# Side-chain substitutions in a minibinder against a UspA domain

The target is a UspA domain-containing protein from Mucilaginibacter. Its binding site combines hydrophobic helix surfaces, aromatic residues on a strand, and loops bearing aspartates and arginines.

Target sequence: MKTTNILIPTDFSLESLQAVPALIQQQPGQKFNITMVNFLGLSDSISDLLMLSRRSREYEYVTQEFLDELTRLSREYGEYIESLQTEFFYGNTVALFKNYLEARDINQIARLKQFSYIKLTPMSNEPDAFLDRAKCPIVDLIPYITVQPTKIKALHSTDQLELEQV

Starting minibinder, 76 residues: SEARKQMYITMFELLQDFIDTLYVLIMGIKGPEHRKRVEKTARPFAKRFLKALDENDVDGQKKILKDFKKFAEENN

Predicted starting complex, target first:
């Protein structure tokens, strides 16, 4: 079974994680290495740059609920998911984004159709501004809406996947 | 291309090192006058570093980071 290295944009909301089951359902017959990517711009504002520090306690964009759901999805869809991790892309240009895709061996993008991403910081960039110009194949996913939302929220695991890779 | 992959990895590591250096410098501030001096000097370093990053100038990033670390040592 072929393994595809795929980027999925995220704002770290639980809603953005719908893309994972939607991808598996709508692109069958594959395994995936999934990188969930949040897009951050760079400015020379000292306070803005400090918000990007891995040492800053003010840099906590990811909730425990998101981490728990990420873990649950990795387990539930483990047959189709080789890896599932989060990462930030830091940059203001499509040229840098293309270099990022190459550096991570990402050869496909999947995104939810008509999804509105929450801006977590003033430095947050809109993913579609990069995705549409990257010349990387894009799969537009129909949002996956579970019939039983309470089953999804019932996961209360303390296990967590690595959240941030630089 | 392997060279492009390594260039991006290096540029990103240099960015994180610059931010870590800035963090340590800011956390060592000992008052509002010290903060004003540090931020006034750090801002041009950040501007030049980000410009080098936008231009894929890895050697420039390295030089700016080296100079910034020297400034940070002298002010901690």
């Amino acid at each position: 079974m072929k393994t595809t290295n795929i980027l999925i944009p995220t704002d770290f909301s639980l809603e953005s994680l719908q893309a994972v089951p939607a991808l598996i359902q709508q692109q069958p017959g594959q395994k995936f290495n999934i990188t969930m990517v949040n897009f951050l711009g760079l400015s020379d504002s000292i306070s803005d740059l400090l918000m990007l520090s891995r040492r800053s306690r003010e840099y906590e964009y990811v909730t425990q609920e998101f981490l728990d759901e990420l873990t649950r999805l990795s387990r539930e869809y483990g047959e189709y998911i080789e890896s599932l991790q989060t990462e930030f892309f830091y940059g203001n240009t499509v040229a840098l984004f293309k270099n990022y895709l190459e550096a991570r061996d990402i050869n496909q993008i999947a995104r939810l159709k008509q999804f509105s991403y929450i801006k977590l910081t003033p430095m947050s960039n809109e993913p579609d501004a990069f995705l549409d110009r990257a010349k990387c194949p894009i799969v537009d996913l129909i949002p996956y809406i579970t019939v039983q939302p309470t089953k999804i929220k019932a996961l209360h695991s303390t296990d967590q996947l690595e959240l941030e890779q630089v | 291309s392997e060279a492009r992959k390594q260039m991006y990895i290096t540029m990103f590591e240099l960015l994180q090192d610059f931010i870590d250096t800035l963090y340590v410098l800011i956390m060592g501030i000992k008052g509002p006058e010290h903060r004003k001096r540090v931020e006034k000097t750090a801002r041009p370093f950040a501007k030049r570093f980000l410009k080098a990053l936008d231009e894929n100038d890895v050697d420039g990033q390295k030089k700016i980071l080296k100079d910034f670390k020297k400034f940070a040592e002298e002010n901690n």

All structures and outcomes here were predicted by computation, and none was checked in the laboratory. Each design was made from the current lead, initially the starting minibinder, and compared with it.

## Y8E and F12I

On binder helix 1, Y8 lay against target N99, Y100 and A103, and F12 against target Y90. Basically, Y8E with F12I moved predicted binding neither up nor down. E8 kept target A103 and formed a salt bridge with target R104, while I12 only grazed Y90. The new charge pair may have offset the lost aromatic packing.

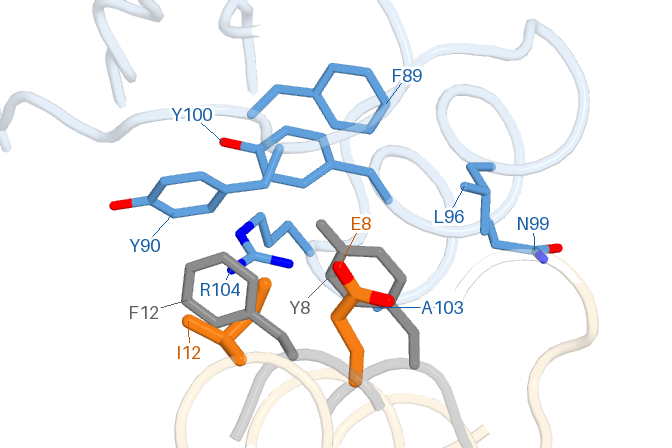
Y8E and F12I near target Y90, A103 and R104, with old side chains gray, new ones orange and target residues blue. The close-ups each come from a single predicted structure, whose polar contacts are dashed; the text follows the consensus of the predictions, so the two can differ.

## L50R

Binder L50, on helix 2, rested against target L42, S43 and D44. In the L50R variant, the binder's modelled hold on the target was weaker. R50 kept those neighbors and paired with D44, but binder R43 lost its contacts with that aspartate. The new arginine probably displaced an existing partner while bringing charge beside a hydrophobic leucine.

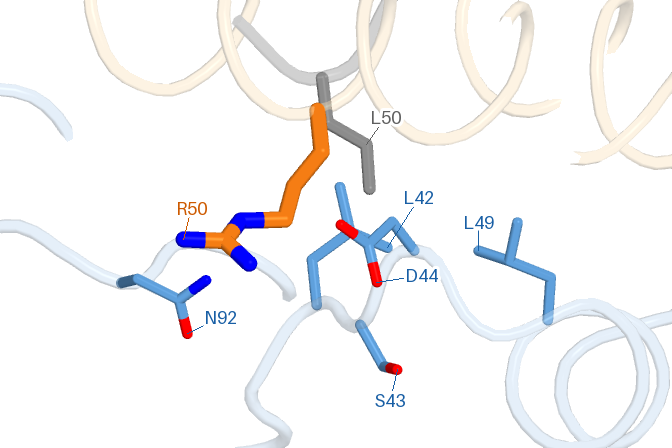
L50R beside target L42, S43 and D44.

## I19Q

Binder I19, on helix 1, touched target L52 and S53. Predicted binding under I19Q was preserved. Glutamine exchanged that packing for a hydrogen bond to the backbone of target L49, apparently an even trade.

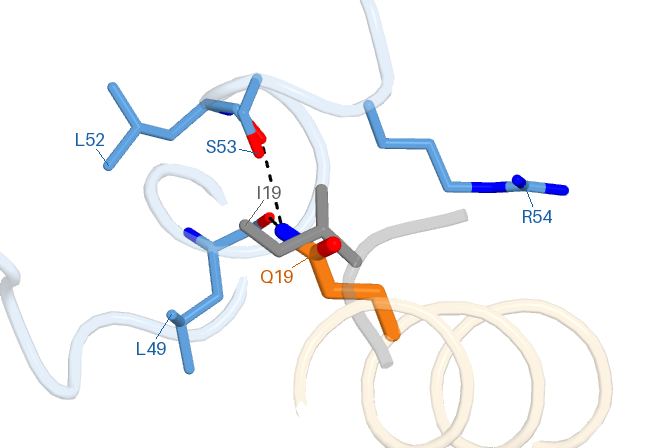
I19Q with target L49, L52 and S53.

## Q16S

Binder Q16, on helix 1, leaned on target R54 and hydrogen-bonded to it. The Q16S variant was expected to bind about as well as the current lead. Serine made no lasting target contact, suggesting that the glutamine's bond added little, as is common when water competes for polar groups.

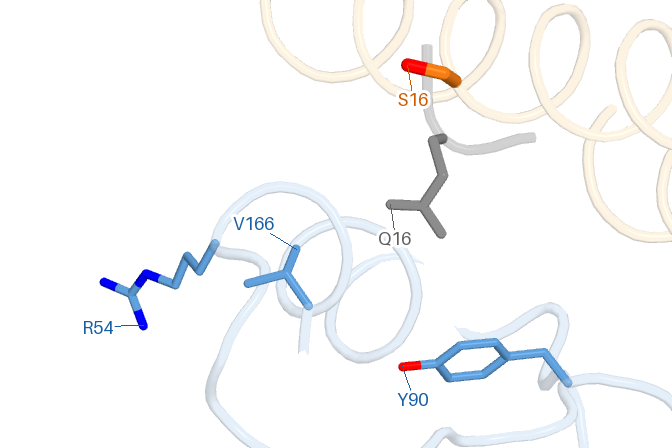
Q16S with target R54 and Y90.

## L15Y

Binder L15, on helix 1, nestled against target L42 and Y90. With L15Y, the design ranked far below the current lead in predicted binding. No reliable bound arrangement emerged, so the tyrosine's contacts are unknown. Its larger ring and polar hydroxyl may not have fitted a hydrophobic space suited to leucine.

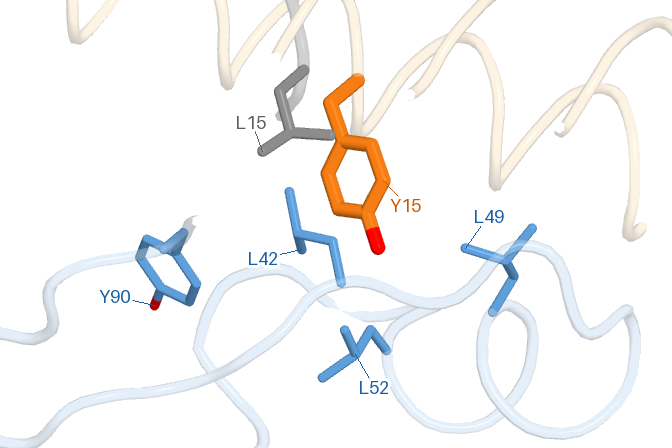
L15Y among target L42, L49, L52 and Y90.

## D20S and L53E

Binder D20, on helix 1, formed a salt bridge with target R54, and binder L53, on helix 2, touched target L96. Together, D20S and L53E pushed predicted binding downward. S20 had no stable partner, E53 still lay against L96, and binder Q16 let go of R54. Either the lost bridge or the charge beside a leucine could have been responsible.

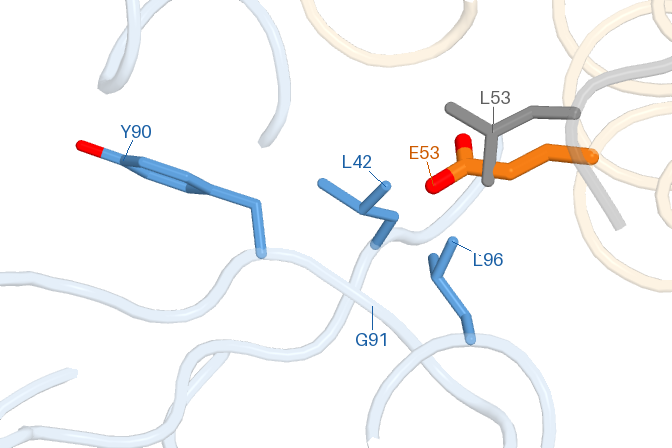
L53E near target L42, Y90 and L96.

## F12Y and R43Y

Binder F12 touched target Y90, while R43, on binder helix 2, held target D44 through packing, a salt bridge and a hydrogen bond to its backbone. In the double variant, the computed hold on the target was essentially unchanged. Y12 hydrogen-bonded to the Y90 backbone and reached target L96, whereas Y43 kept only the packing against D44. A gain at one position may have balanced a loss at the other.

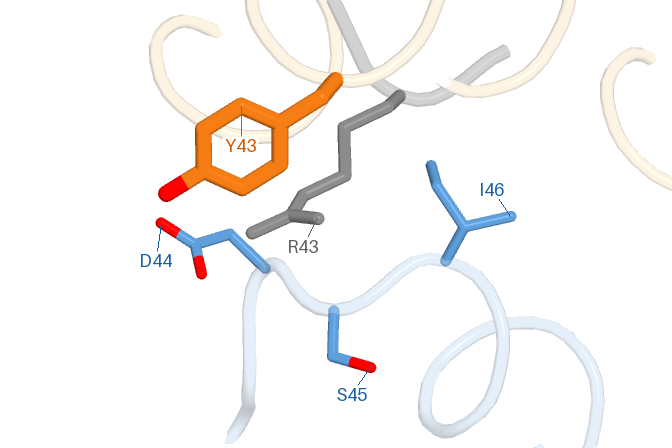
R43Y beside target D44, S45 and I46.

## V24D and D54E

Binder V24, on helix 1, only brushed target R55, as binder D54, on helix 2, did target T93. Predicted binding under V24D and D54E was improved, and this design became the current lead.

D24 formed a salt bridge with R55, while E54 scarcely reached target N92. Elsewhere, binder Y8 gained a hydrogen bond to target N99, and binder F12 left target Y90. An acid facing the arginine-rich loop is the likeliest explanation, although neither substitution was tried alone.

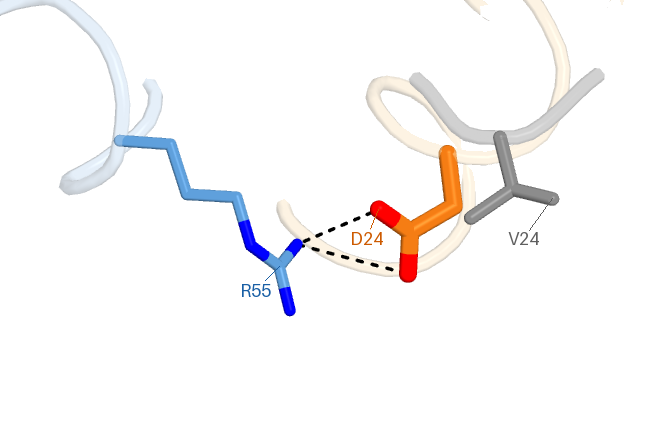
V24D beside target R55.

## I19S

In the new lead, binder I19 still sat against target L52 and S53. The I19S variant was expected to bind less tightly than the current lead. Serine kept both neighbors and, like glutamine earlier, hydrogen-bonded to the target L49 backbone. Since glutamine was tolerated, albeit in the previous lead, lost bulk seems a better explanation than added polarity.

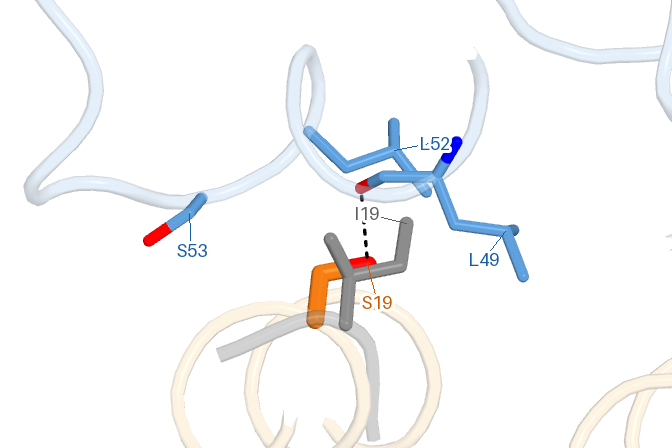
I19S with target L49, L52 and S53.

## I9L and Y23R

On binder helix 1, I9 touched target A103, and Y23 spread across target L50, S53, R55 and S56. With I9L and Y23R, the design ranked below the current lead in predicted binding. L9 merely skimmed target R104, and R23 retained only target L50. Replacing a broad ring with a positive charge near target arginines plausibly hurt, though I9L may have contributed.

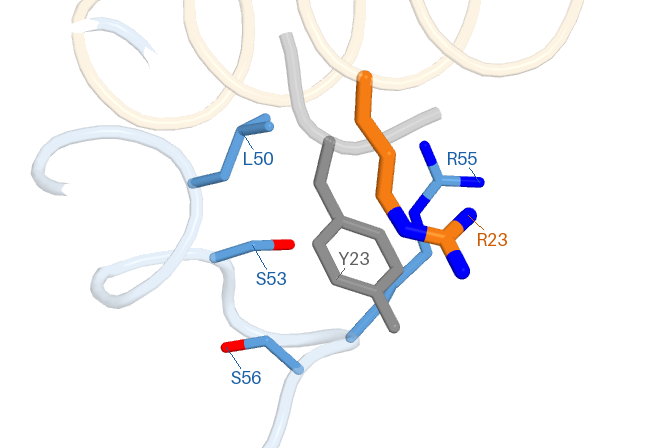
Y23R with target L50, S53, R55 and S56.

## R4Y

Binder R4, early in helix 1, made only glancing contact with target E102 in this lead. Basically, R4Y left predicted binding where it was. Tyrosine found no consistent partner, suggesting that this peripheral position contributed little.

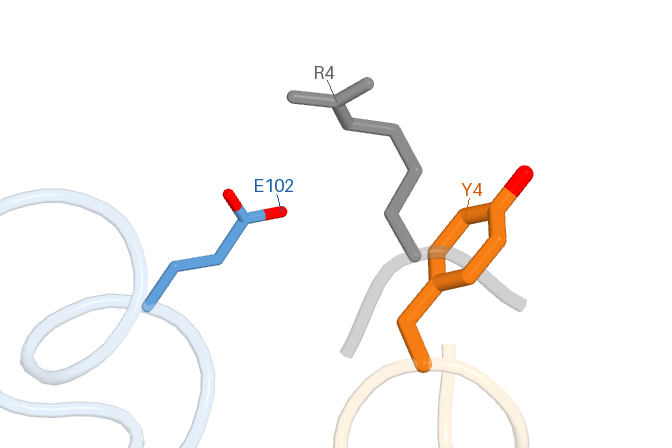
R4Y near target E102.

## N56S

N56, in a binder loop, hydrogen-bonded to target N99. In the N56S variant, the binder's modelled grip was about the same. Serine kept the bond, so either small polar side chain seemed adequate.

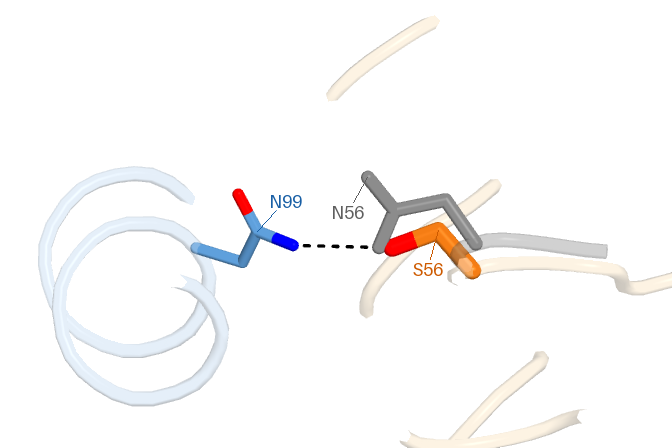
N56S beside target N99.

## P44K and E73K

Neither P44, on binder helix 2, nor E73, on helix 3, had a persistent target contact. Predicted binding under P44K and E73K was improved, and both were carried forward in the new lead.

Neither lysine engaged the target, so direct contacts do not explain the result. Binder D20, however, gained hydrogen bonds to target S53 and the R54 backbone. Removing a proline may have steadied helix 2, but that effect cannot be separated from the change in charge.

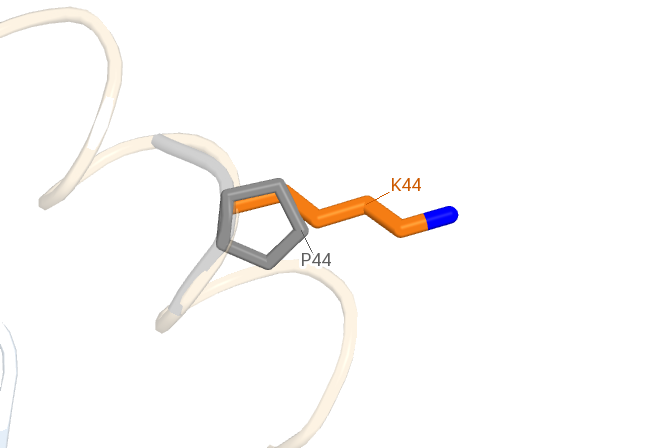
P44K, with no target residue close enough to be drawn.

## D20S and L53P

Binder D20 now hydrogen-bonded to target S53 and R54 and formed salt bridges with target R54 and R55, while binder L53 still touched target L96. The variant with D20S and L53P was expected to bind far less tightly than the current lead.

S20 hydrogen-bonded to R55 but lost the salt bridges, and P53 lost L96. Proline lacks the backbone amide hydrogen that a helix relies on, which may explain the steeper fall than with D20S and L53E, although D20 also had more to lose here.

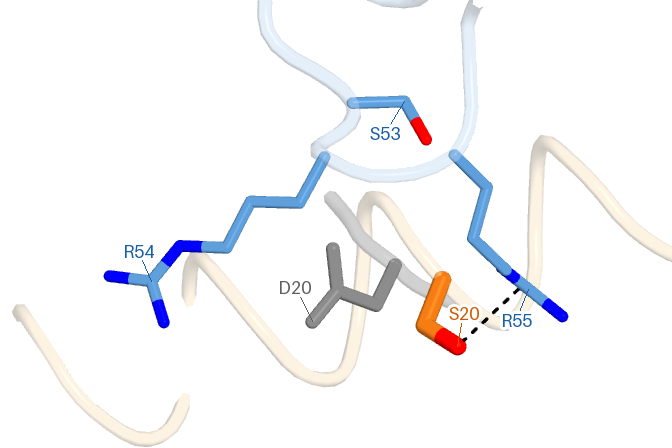
D20S with target S53, R54 and R55.

## G31D

G31, in a binder loop, had no regular contact with the target. With G31D, the design ranked above the current lead in predicted binding and replaced it. D31 also stayed clear of the target, and the mixed contact shifts elsewhere offer no clear explanation. An effect on loop shape or overall charge is possible.

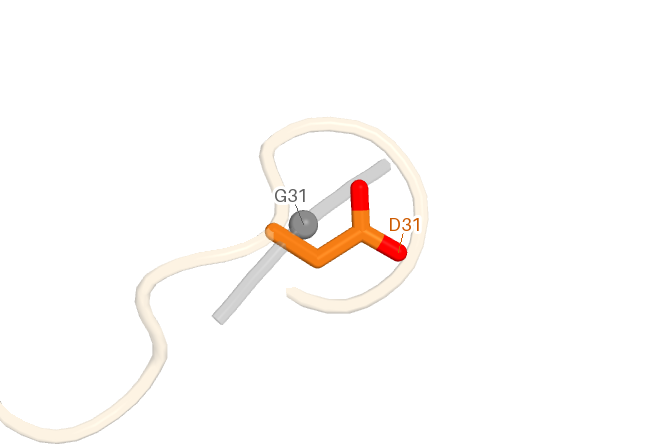
G31D, with no target residue near enough to show.

## The final design

The best design carried V24D, G31D, P44K, D54E and E73K, and ranked far above the start in predicted binding.

Final sequence: SEARKQMYITMFELLQDFIDTLYDLIMGIKDPEHRKRVEKTARKFAKRFLKALEENDVDGQKKILKDFKKFAKENN

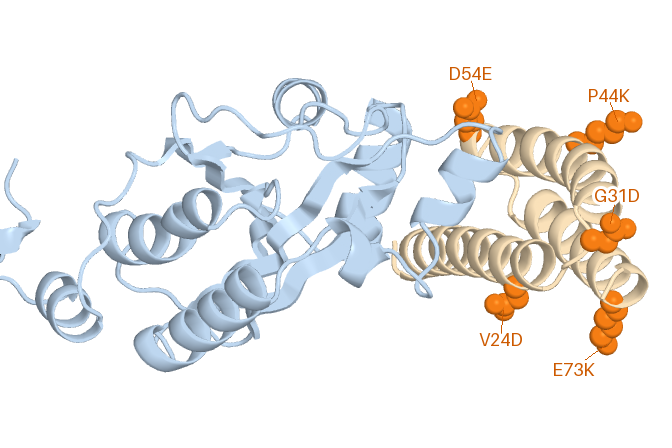
The final complex, with the target pale blue, the binder pale orange and side chains that differ from the start as orange spheres.

## What this target wants from a binder

The predictions favor a largely hydrophobic face on binder helices 1 and 2. It includes leucine at 15 against target L42 and Y90, leucine at 50 against target L42, and a side chain larger than serine at 19. Paired substitutions also suggest keeping binder Y23 and L53. Binder L22 and I26 met target L50 in the confidently modelled final complex, but were never varied.

Around this face, the predictions favor acids at binder positions 20 and 24, opposite target R54 and R55, though both were changed only in pairs. Binder positions 4, 16 and 56 tolerated the substitutions tried, as did 8, 12 and 43 in combinations. Away from the interface, aspartate at 31 and the lysine pair at 44 and 73 were preferred.

The models argue against tyrosine at binder position 15, serine at 19 and arginine at 50. Less certainly, they disfavor arginine at 23, loss of the acid at 20, and glutamate or proline at 53.